The target is a bacterial DUF5069 domain-containing protein, and the binder is a nanobody, numbered sequentially along its chain. Every structure and outcome here comes from prediction, not from an assay.

Target sequence: MDLRTSRPRSPYATVGGIRFLPRTIDKMRAHLSGTAGDYVAHTGASRTIFRLFGISSGTFEEIVKANQTDEEILVALMGVKKLTPAEIDRFSNGLFMRVACWWLRNDCDPS

Starting design: QVQLVESGGGLVQAGDSLRLSCAASGRTFSIGSMGWFRQAPGKERERVASILILFGITDYADSVKGRFTISRDNAKRTLYLQMNTLKPEDTAVYYCAAGDFDRFPYWGQGTQVTVSS

The two are predicted to dock like this:
Amino acid sequence: MDLRTSRPRSPYATVGGIRFLPRTIDKMRAHLSGTAGDYVAHTGASRTIFRLFGISSGTFEEIVKANQTDEEILVALMGVKKLTPAEIDRFSNGLFMRVACWWLRNDCDPS
Amino acid sequence: QVQLVESGGGLVQAGDSLRLSCAASGRTFSIGSMGWFRQAPGKERERVASILILFGITDYADSVKGRFTISRDNAKRTLYLQMNTLKPEDTAVYYCAAGDFDRFPYWGQGTQVTVSS
């Protein structure tokens, strides 16, 4: 994915109910290909995903590198830390995520 | 349109401290995050520290944790980097950057920090 000429998925998009995770994956994939442009994969709002799973950005990078689909990445993340539905709901619908999603709502792939 | 101007760089000895400043001007109400990056000769630019302004959430590269502190004076629209216990490997041009929750489109000109042994 080349984020110098396109936009990542919506901040509202989910994988396994986890909001922002598809967008975080897109940025990391672009980083790994050297095509992230102005997007940052290791800091910013991506850190909330790393904190949710109790991992470093480097660990997330390795998981994305090793897996081809969003679902495979989610399985790997859950293997590091299993999240309950309540934890997912608090993260995806919490104040930070609502503010971040509203802020970024127009900076995304229209699909 | 955001302009960023760094200051506070210089030549210091190993073990010394420096405080970098970054003054932001222009349409700064749209800035959701700011950060410090550095680039040593022959190396790629790397993240040093960042802050998500609304929530005060900070992030540091492992190489600077416990030694560097990022902070912001909201009234002055100024970002700071307090660098303690400086090492020769901290020698680099330090850049201030600004953007939203996941992009940094705005960059300063850089300020040189040189740490001699």
């Amino acid at each position: 994915m080349d984020l110098r000429t396109s936009r990542p998925r919506s901040p509202y998009a989910t994988v396994g109910g986890i909001r922002f995770l598809p967008r975080t994956i897109d940025k990391m994939r672009a980083h790994l290909s050297g095509t992230a442009g102005d997007y940052v994969a290791h800091t910013g709002a991506s850190r909330t995903i790393f904190r949710l799973f109790g991992i470093s950005s480097g660990t997330f990078e390795e998981i994305v590198k090793a897996n081809q689909t969003d679902e495979e990445i989610l399985v790997a993340l859950m293997g590091v830390k299993k999240l309950t539905p309540a934890e997912i709901d608090r993260f995806s619908n919490g104040l930070f995520m609502r503010v971040a999603c509203w802020w970024l709502r127009n900076d995304c792939d229209p699909s | 349109q955001v302009q960023l101007v760094e200051s506070g760089g210089g030549l210091v000895q190993a073990g010394d401290s420096l405080r970098l400043s970054c003054a932001a001007s222009g349409r700064t109400f749209s800035i959701g995050s700011m950060g410090w990056f550095r680039q040593a000769p022959g190396k790629e630019r790397e993240r040093v520290a960042s802050i998500l302004i609304l929530f005060g959430i900070t992030d540091y590269a492992d190489s600077v944790k416990g030694r560097f502190t990022i902070s912001r004076d909201n009234a002055k629209r100024t970002l700071y980097l307090q660098m303690n216990t400086l090492k020769p490997e901290d020698t680099a041009v330090y850049y201030c950057a600004a953007g939203d929750f996941d992009r940094f489109p705005y960059w300063g000109q850089g300020t040189q920090v040189t740490v001699s042994s």

The nanobody's CDR2 lies against the target's Thr43, Gly44, Arg47, Phe96 and Val99. CDR3 pairs with the backbone of the target loop spanning Asp38 to Val40, and reaches helical residues both charged (Arg23, Lys27) and hydrophobic (Phe96, Ala100, Trp103, Leu104).

## Trial 1: S50H/D59V

The binder's Ser50 and Asp59 both hydrogen-bond to target Thr43, and Asp59 forms a salt bridge with target Arg47. For S50H/D59V, we'd expect much weaker binding than the starting design's. No reliable pose emerges. Histidine may crowd Thr43, and valine cannot replace aspartate's polar bonds.

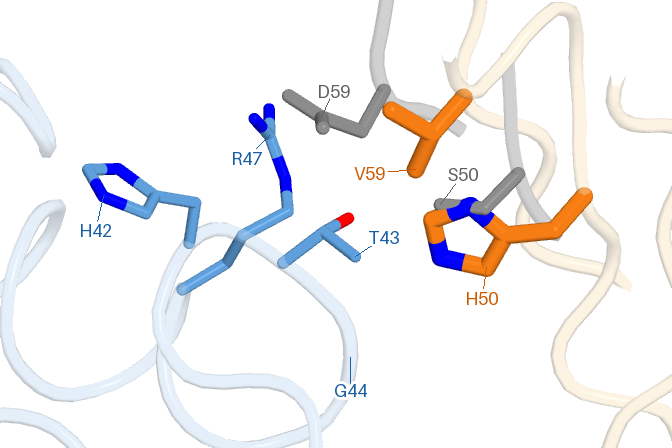
S50H/D59V near target Thr43 and Arg47, with old side chains gray, new ones orange and target residues blue. Here and below, any dashes link polar atoms that lie close in one sampled model; the discussion ignores those that don't recur across predictions.

## Trial 2: L52I

The binder's Leu52 packs against target Gly44 and Phe96. Following L52I, the target is predicted to be bound better, and the edit is kept. Isoleucine touches the same residues, so its branching may simply fit the space more closely.

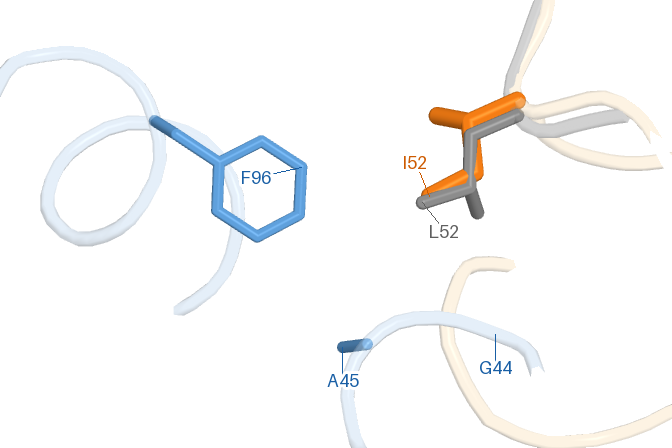
L52I beside target Gly44, Ala45 and Phe96.

## Trial 3: L54R/R103K/F104Y

Binder Leu54 grazes target Val99. Binder Arg103 rests on target Asp38 and Tyr39 and forms salt bridges with Asp38 and Asp107, while binder Phe104 contacts Asp38 and Val40. With L54R/R103K/F104Y, the modelled grip is far worse than that of the best design so far. Lysine loses the Asp38 bridge, and binder Phe101 leaves target Leu104, but no single edit can be blamed.

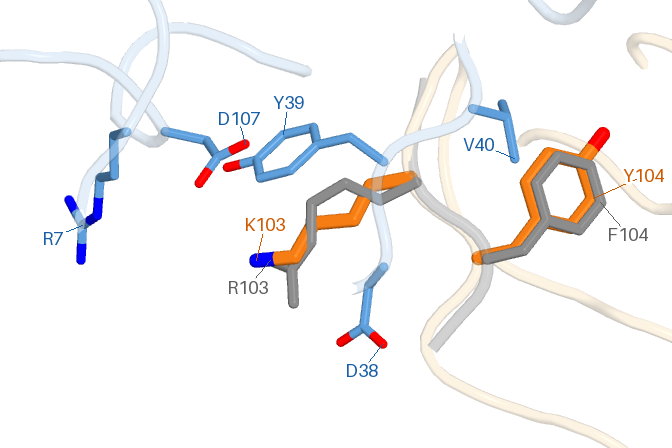
R103K/F104Y with target Asp38, Tyr39, Val40 and Asp107.

## Trial 4: F101Y

Binder Phe101 makes a backbone hydrogen bond with target Ala45 and packs against Ala45, Phe96, Ala100, Trp103 and Leu104. Between the best design so far and the F101Y variant, the better predicted binder is the former. Tyrosine keeps the backbone bond but loses packing on Ala45 and Leu104, suggesting that its hydroxyl shifts the ring in this background.

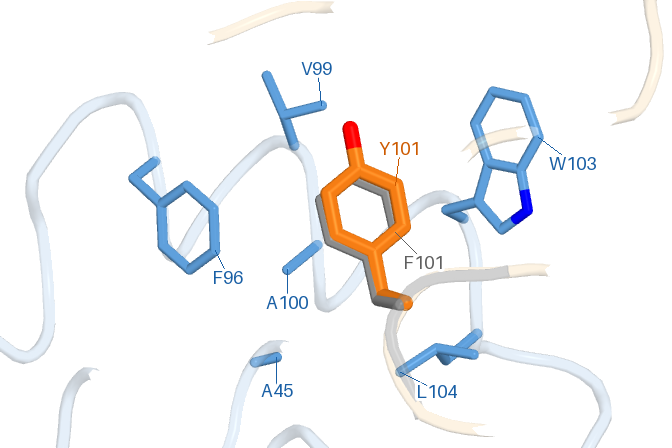
F101Y among target Ala45, Phe96, Trp103 and Leu104.

## Trial 5: L54R

Binder Leu54 only brushes target Val99. Predicted affinity for the L54R variant goes down. Arginine makes fuller contact with Val99, but a charge probably suits this hydrophobic spot poorly.

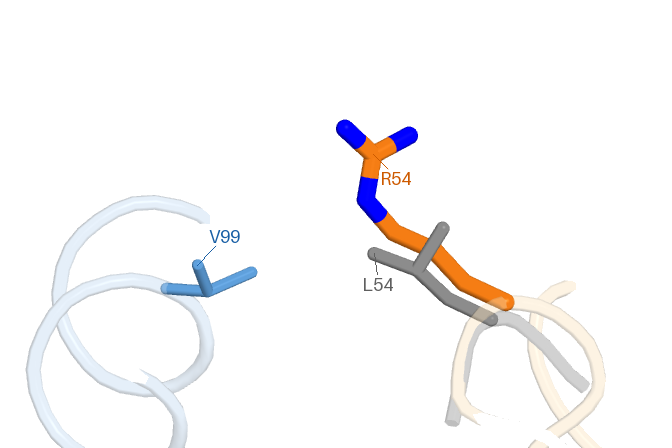
L54R next to target Val99.

## Trial 6: S30T/G32A/R103K

Ser30 and Gly32, in CDR1, skim target Trp103, and binder Arg103 bridges target Asp38 and Asp107. For S30T/G32A/R103K, we'd expect binding on par with the best design so far, which stays in place. Ala32 now packs against Trp103, while Lys103 keeps only the Asp107 bridge. The edits may be individually neutral or may cancel out.

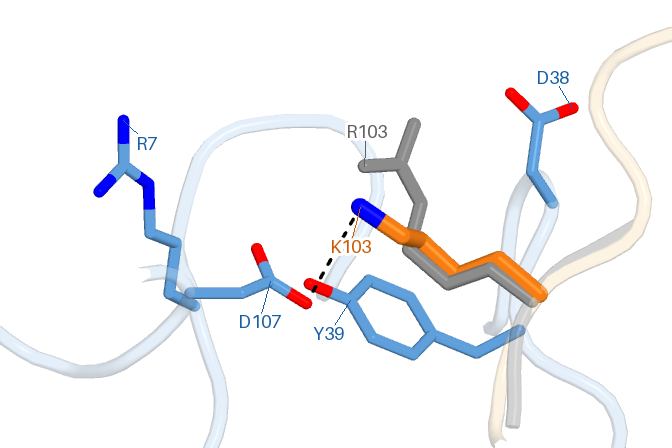
R103K with target Arg7, Asp38, Tyr39 and Asp107.

## Trial 7: T58D/D100V/D102Q

Binder Thr58 grazes target Arg47, and binder Asp100 packs on Trp103 and Leu104. Binder Asp102 forms salt bridges with target Arg23 and Lys27 and a backbone bond with Val40. Following T58D/D100V/D102Q, the target is predicted to be bound far worse. The complex has no dependable pose. Losing the charge at 102 is a plausible cause, though it is not isolated here.

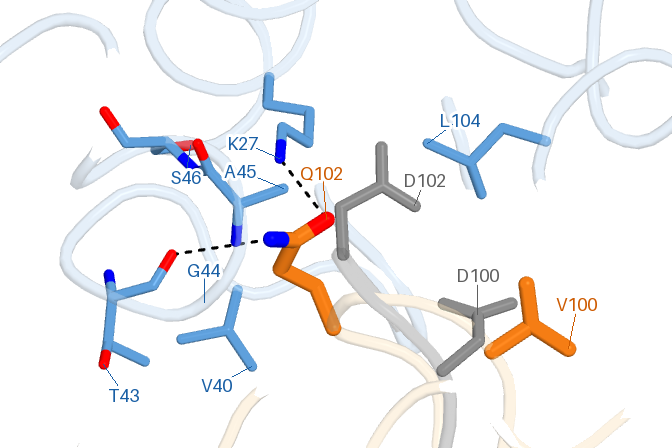
D100V/D102Q near target Lys27, Val40 and Leu104.

## Trial 8: S50G

Binder Ser50 hydrogen-bonds to target Thr43. With S50G, the binder is expected to grip far worse. Glycine makes no lasting contact, binder Asp59 loses its bridge to target Arg47, and CDR3 sheds some packing. The small hydroxyl seems to steady much of the interface.

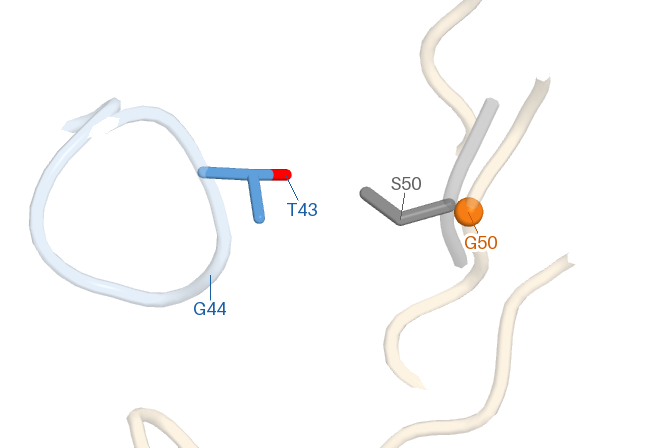
S50G beside target Thr43 and Gly44.

## Trial 9: D102W

Binder Asp102 pairs with target Arg23 and Lys27. Of the best design so far and the D102W variant, the former is by far the better predicted binder. The variant cannot be placed with confidence, probably because a bulky, neutral ring replaces a compact acid between two positive charges.

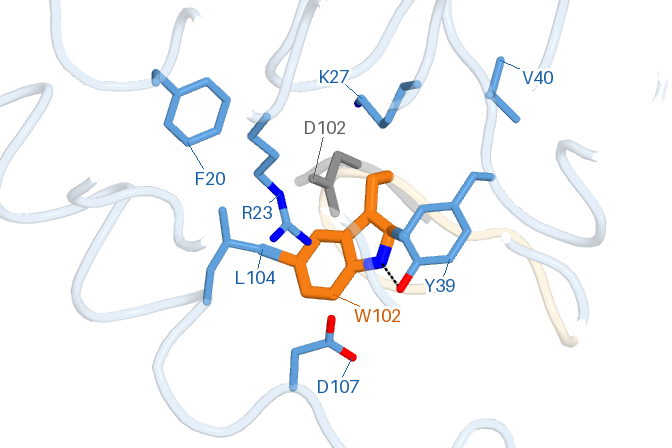
D102W among target Phe20, Arg23, Lys27 and Tyr39.

## Trial 10: G32A/I57L

Binder Gly32 lightly touches target Trp103, and binder Ile57 packs on Phe96. Predicted affinity for G32A/I57L goes up, and both edits join L52I. Alanine's methyl group packs against Trp103, and leucine stays on Phe96. Either could improve the hydrophobic fit, and neither is tried alone.

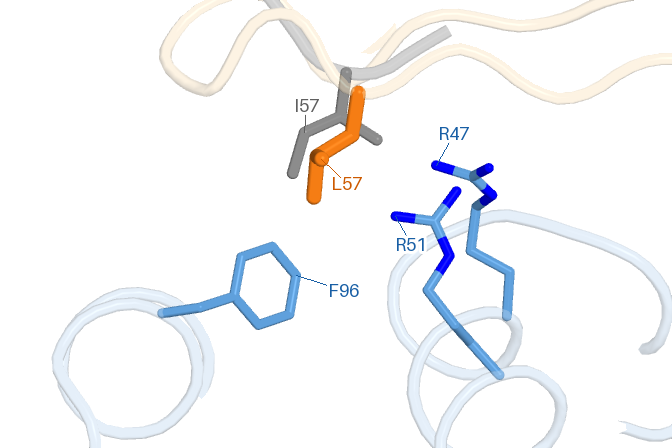
I57L with target Arg47, Arg51 and Phe96.

## Trial 11: S30A/R103N/F104Y

Binder Ser30 skims target Trp103, binder Arg103 now bridges only Asp38, and binder Phe104 contacts Asp38 and Val40. For S30A/R103N/F104Y, we'd expect weaker binding than that of the best design so far. Asparagine keeps the packing but forms no salt bridge, and binder Phe55 loses target Leu95. The missing charge may matter, although F104Y also appears in the unfavorable trial 3.

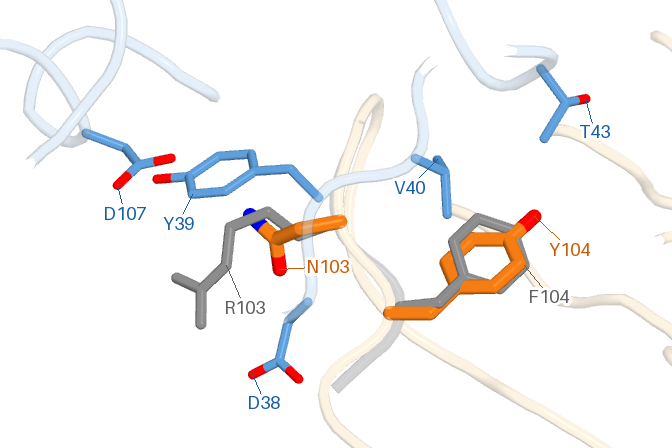
R103N/F104Y with target Asp38, Tyr39 and Val40.

## Trial 12: T58Y/D100M

Binder Thr58 makes a backbone hydrogen bond to target Arg47, and binder Asp100 sits at the edge of Trp103 and Leu104. Following T58Y/D100M, the target is expected to be bound much worse. Methionine packs on both hydrophobic residues, but the Arg47 bond disappears and binder Asp102 loses packing on Tyr39 and Leu104. The added bulk may displace more useful contacts.

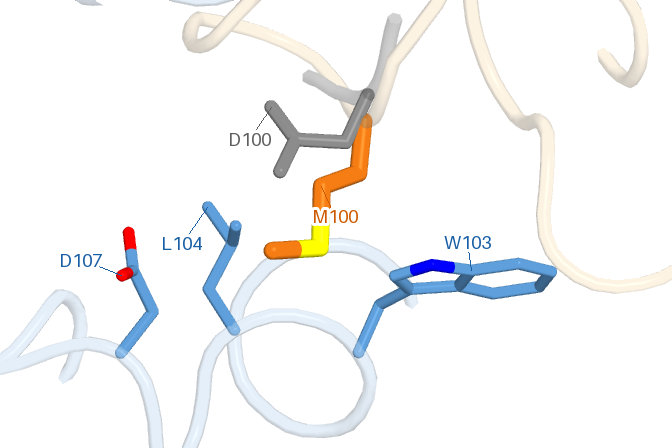
D100M near target Trp103, Leu104 and Asp107.

## Trial 13: F101Y/R103K/P105L

Binder Phe101 fills the target's hydrophobic patch, now including Val99. Binder Arg103 bridges target Asp38, which binder Pro105 also touches. With F101Y/R103K/P105L, the modelled grip improves, and all three edits are carried forward. Tyr101 retains every contact, unlike in trial 4. Lys103 bridges Asp107 instead, and Leu105 stays on Asp38. The surrounding changes may help the tyrosine settle, but the credit cannot be divided.

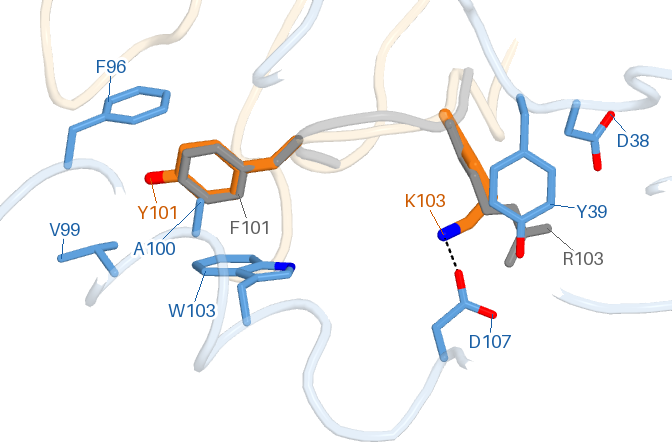
F101Y/R103K with target Asp38, Phe96, Trp103 and Asp107.

## Trial 14: D59E/Y101W

Binder Asp59 bonds to target Thr43 and Arg47, and binder Tyr101 spans the patch from Ala45 to Leu104. Between the best design so far and D59E/Y101W, the predictions strongly favor the former. Both larger residues keep their partners, and only binder Asp100's packing on Leu104 is lost. The contacts do not explain so large a drop.

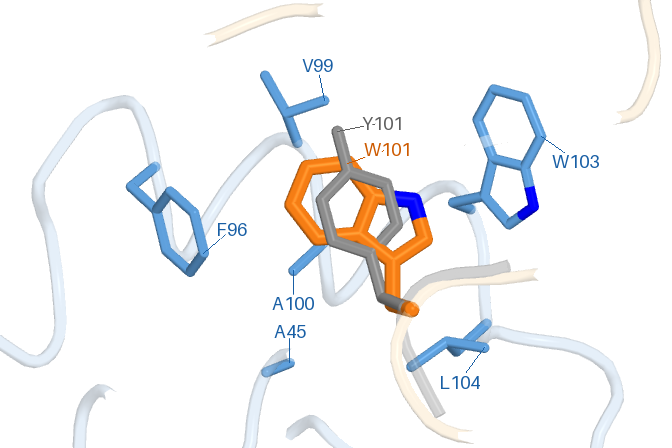
Y101W among target Ala45, Phe96, Trp103 and Leu104.

## Trial 15: D102Y/L105V

Binder Asp102 holds target Arg23 and Lys27, and binder Leu105 rests on Asp38. Predicted affinity for D102Y/L105V falls sharply. No trustworthy pose is found, as with every replacement of Asp102. That points to the lost acid, though L105V may contribute.

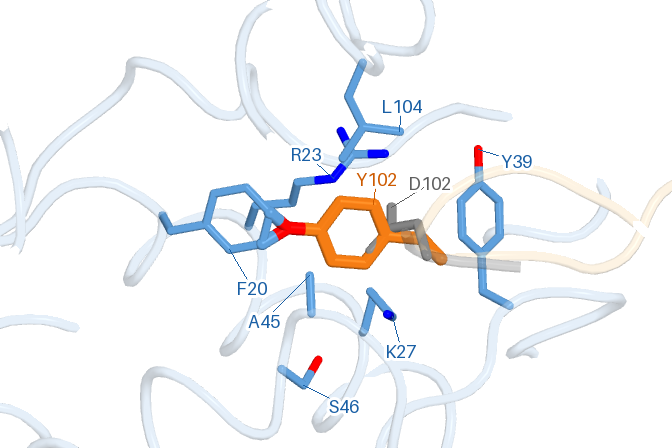
D102Y near target Arg23, Lys27 and Tyr39.

## Trial 16: F55Y/L57I

Binder Phe55 packs on target Leu95, Phe96 and Val99, and binder Leu57 on Arg51 and Phe96. For F55Y/L57I, we'd expect much weaker binding than that of the best design so far. Tyr55 keeps only Phe96, Ile57 makes just glancing contacts, and binder Asp59 loses its bond to Thr43. Together the edits appear to loosen CDR2.

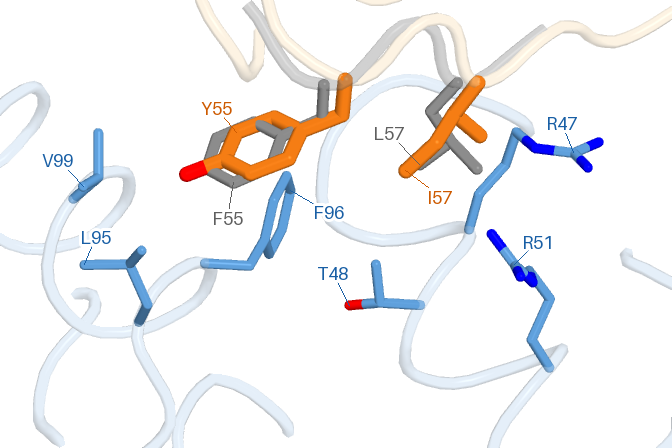
F55Y/L57I with target Arg51, Leu95, Phe96 and Val99.

## Trial 17: I52V

Binder Ile52 packs against target Gly44 and Phe96. Following I52V, the target is predicted to be bound worse. Valine loses Gly44 and hardly reaches Phe96, so it is probably one carbon too short.

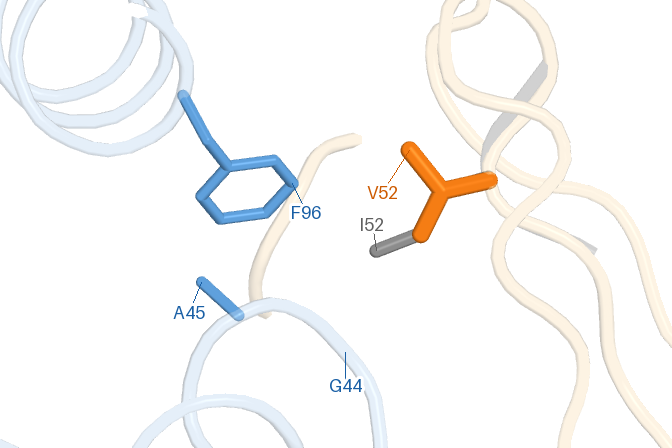
I52V beside target Gly44, Ala45 and Phe96.

## What the target wants

The best design overall comes from trial 13. It carries G32A/L52I/I57L/F101Y/R103K/P105L, has a confidently modelled interface, and is predicted to bind far better than the starting design.

Final design: QVQLVESGGGLVQAGDSLRLSCAASGRTFSIASMGWFRQAPGKERERVASIIILFGLTDYADSVKGRFTISRDNAKRTLYLQMNTLKPEDTAVYYCAAGDYDKFLYWGQGTQVTVSS

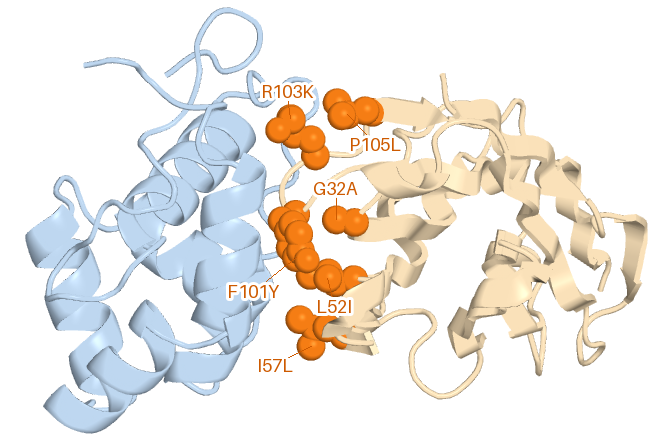
The final complex, with the target pale blue, the binder pale orange and the side chains changed from the start as orange spheres.

The predictions favor keeping the binder's small polar anchors: Asp102 against target Arg23 and Lys27, and Ser50 against Thr43. Asp59, between target Thr43 and Arg47, also looks worth keeping, though it is only changed in combination.

On the target's hydrophobic patch around Phe96 and Trp103, they favor closely fitted side chains. Isoleucine beats both leucine and valine at binder position 52, accompanied by Phe55, Leu57 and Ala32. Position 101 takes an aromatic ring, with tyrosine favored only alongside other edits. Facing target Asp38 and Asp107, a positive residue at 103 appears preferable, with Phe104 and Leu105 beside it.

The predictions argue against removing the acid at 102, losing the hydroxyl at 50, shortening 52 or placing arginine at 54. Less certainly, they also disfavor larger residues at 58, 59 and 100, tryptophan at 101, and tyrosine at 55 or 104.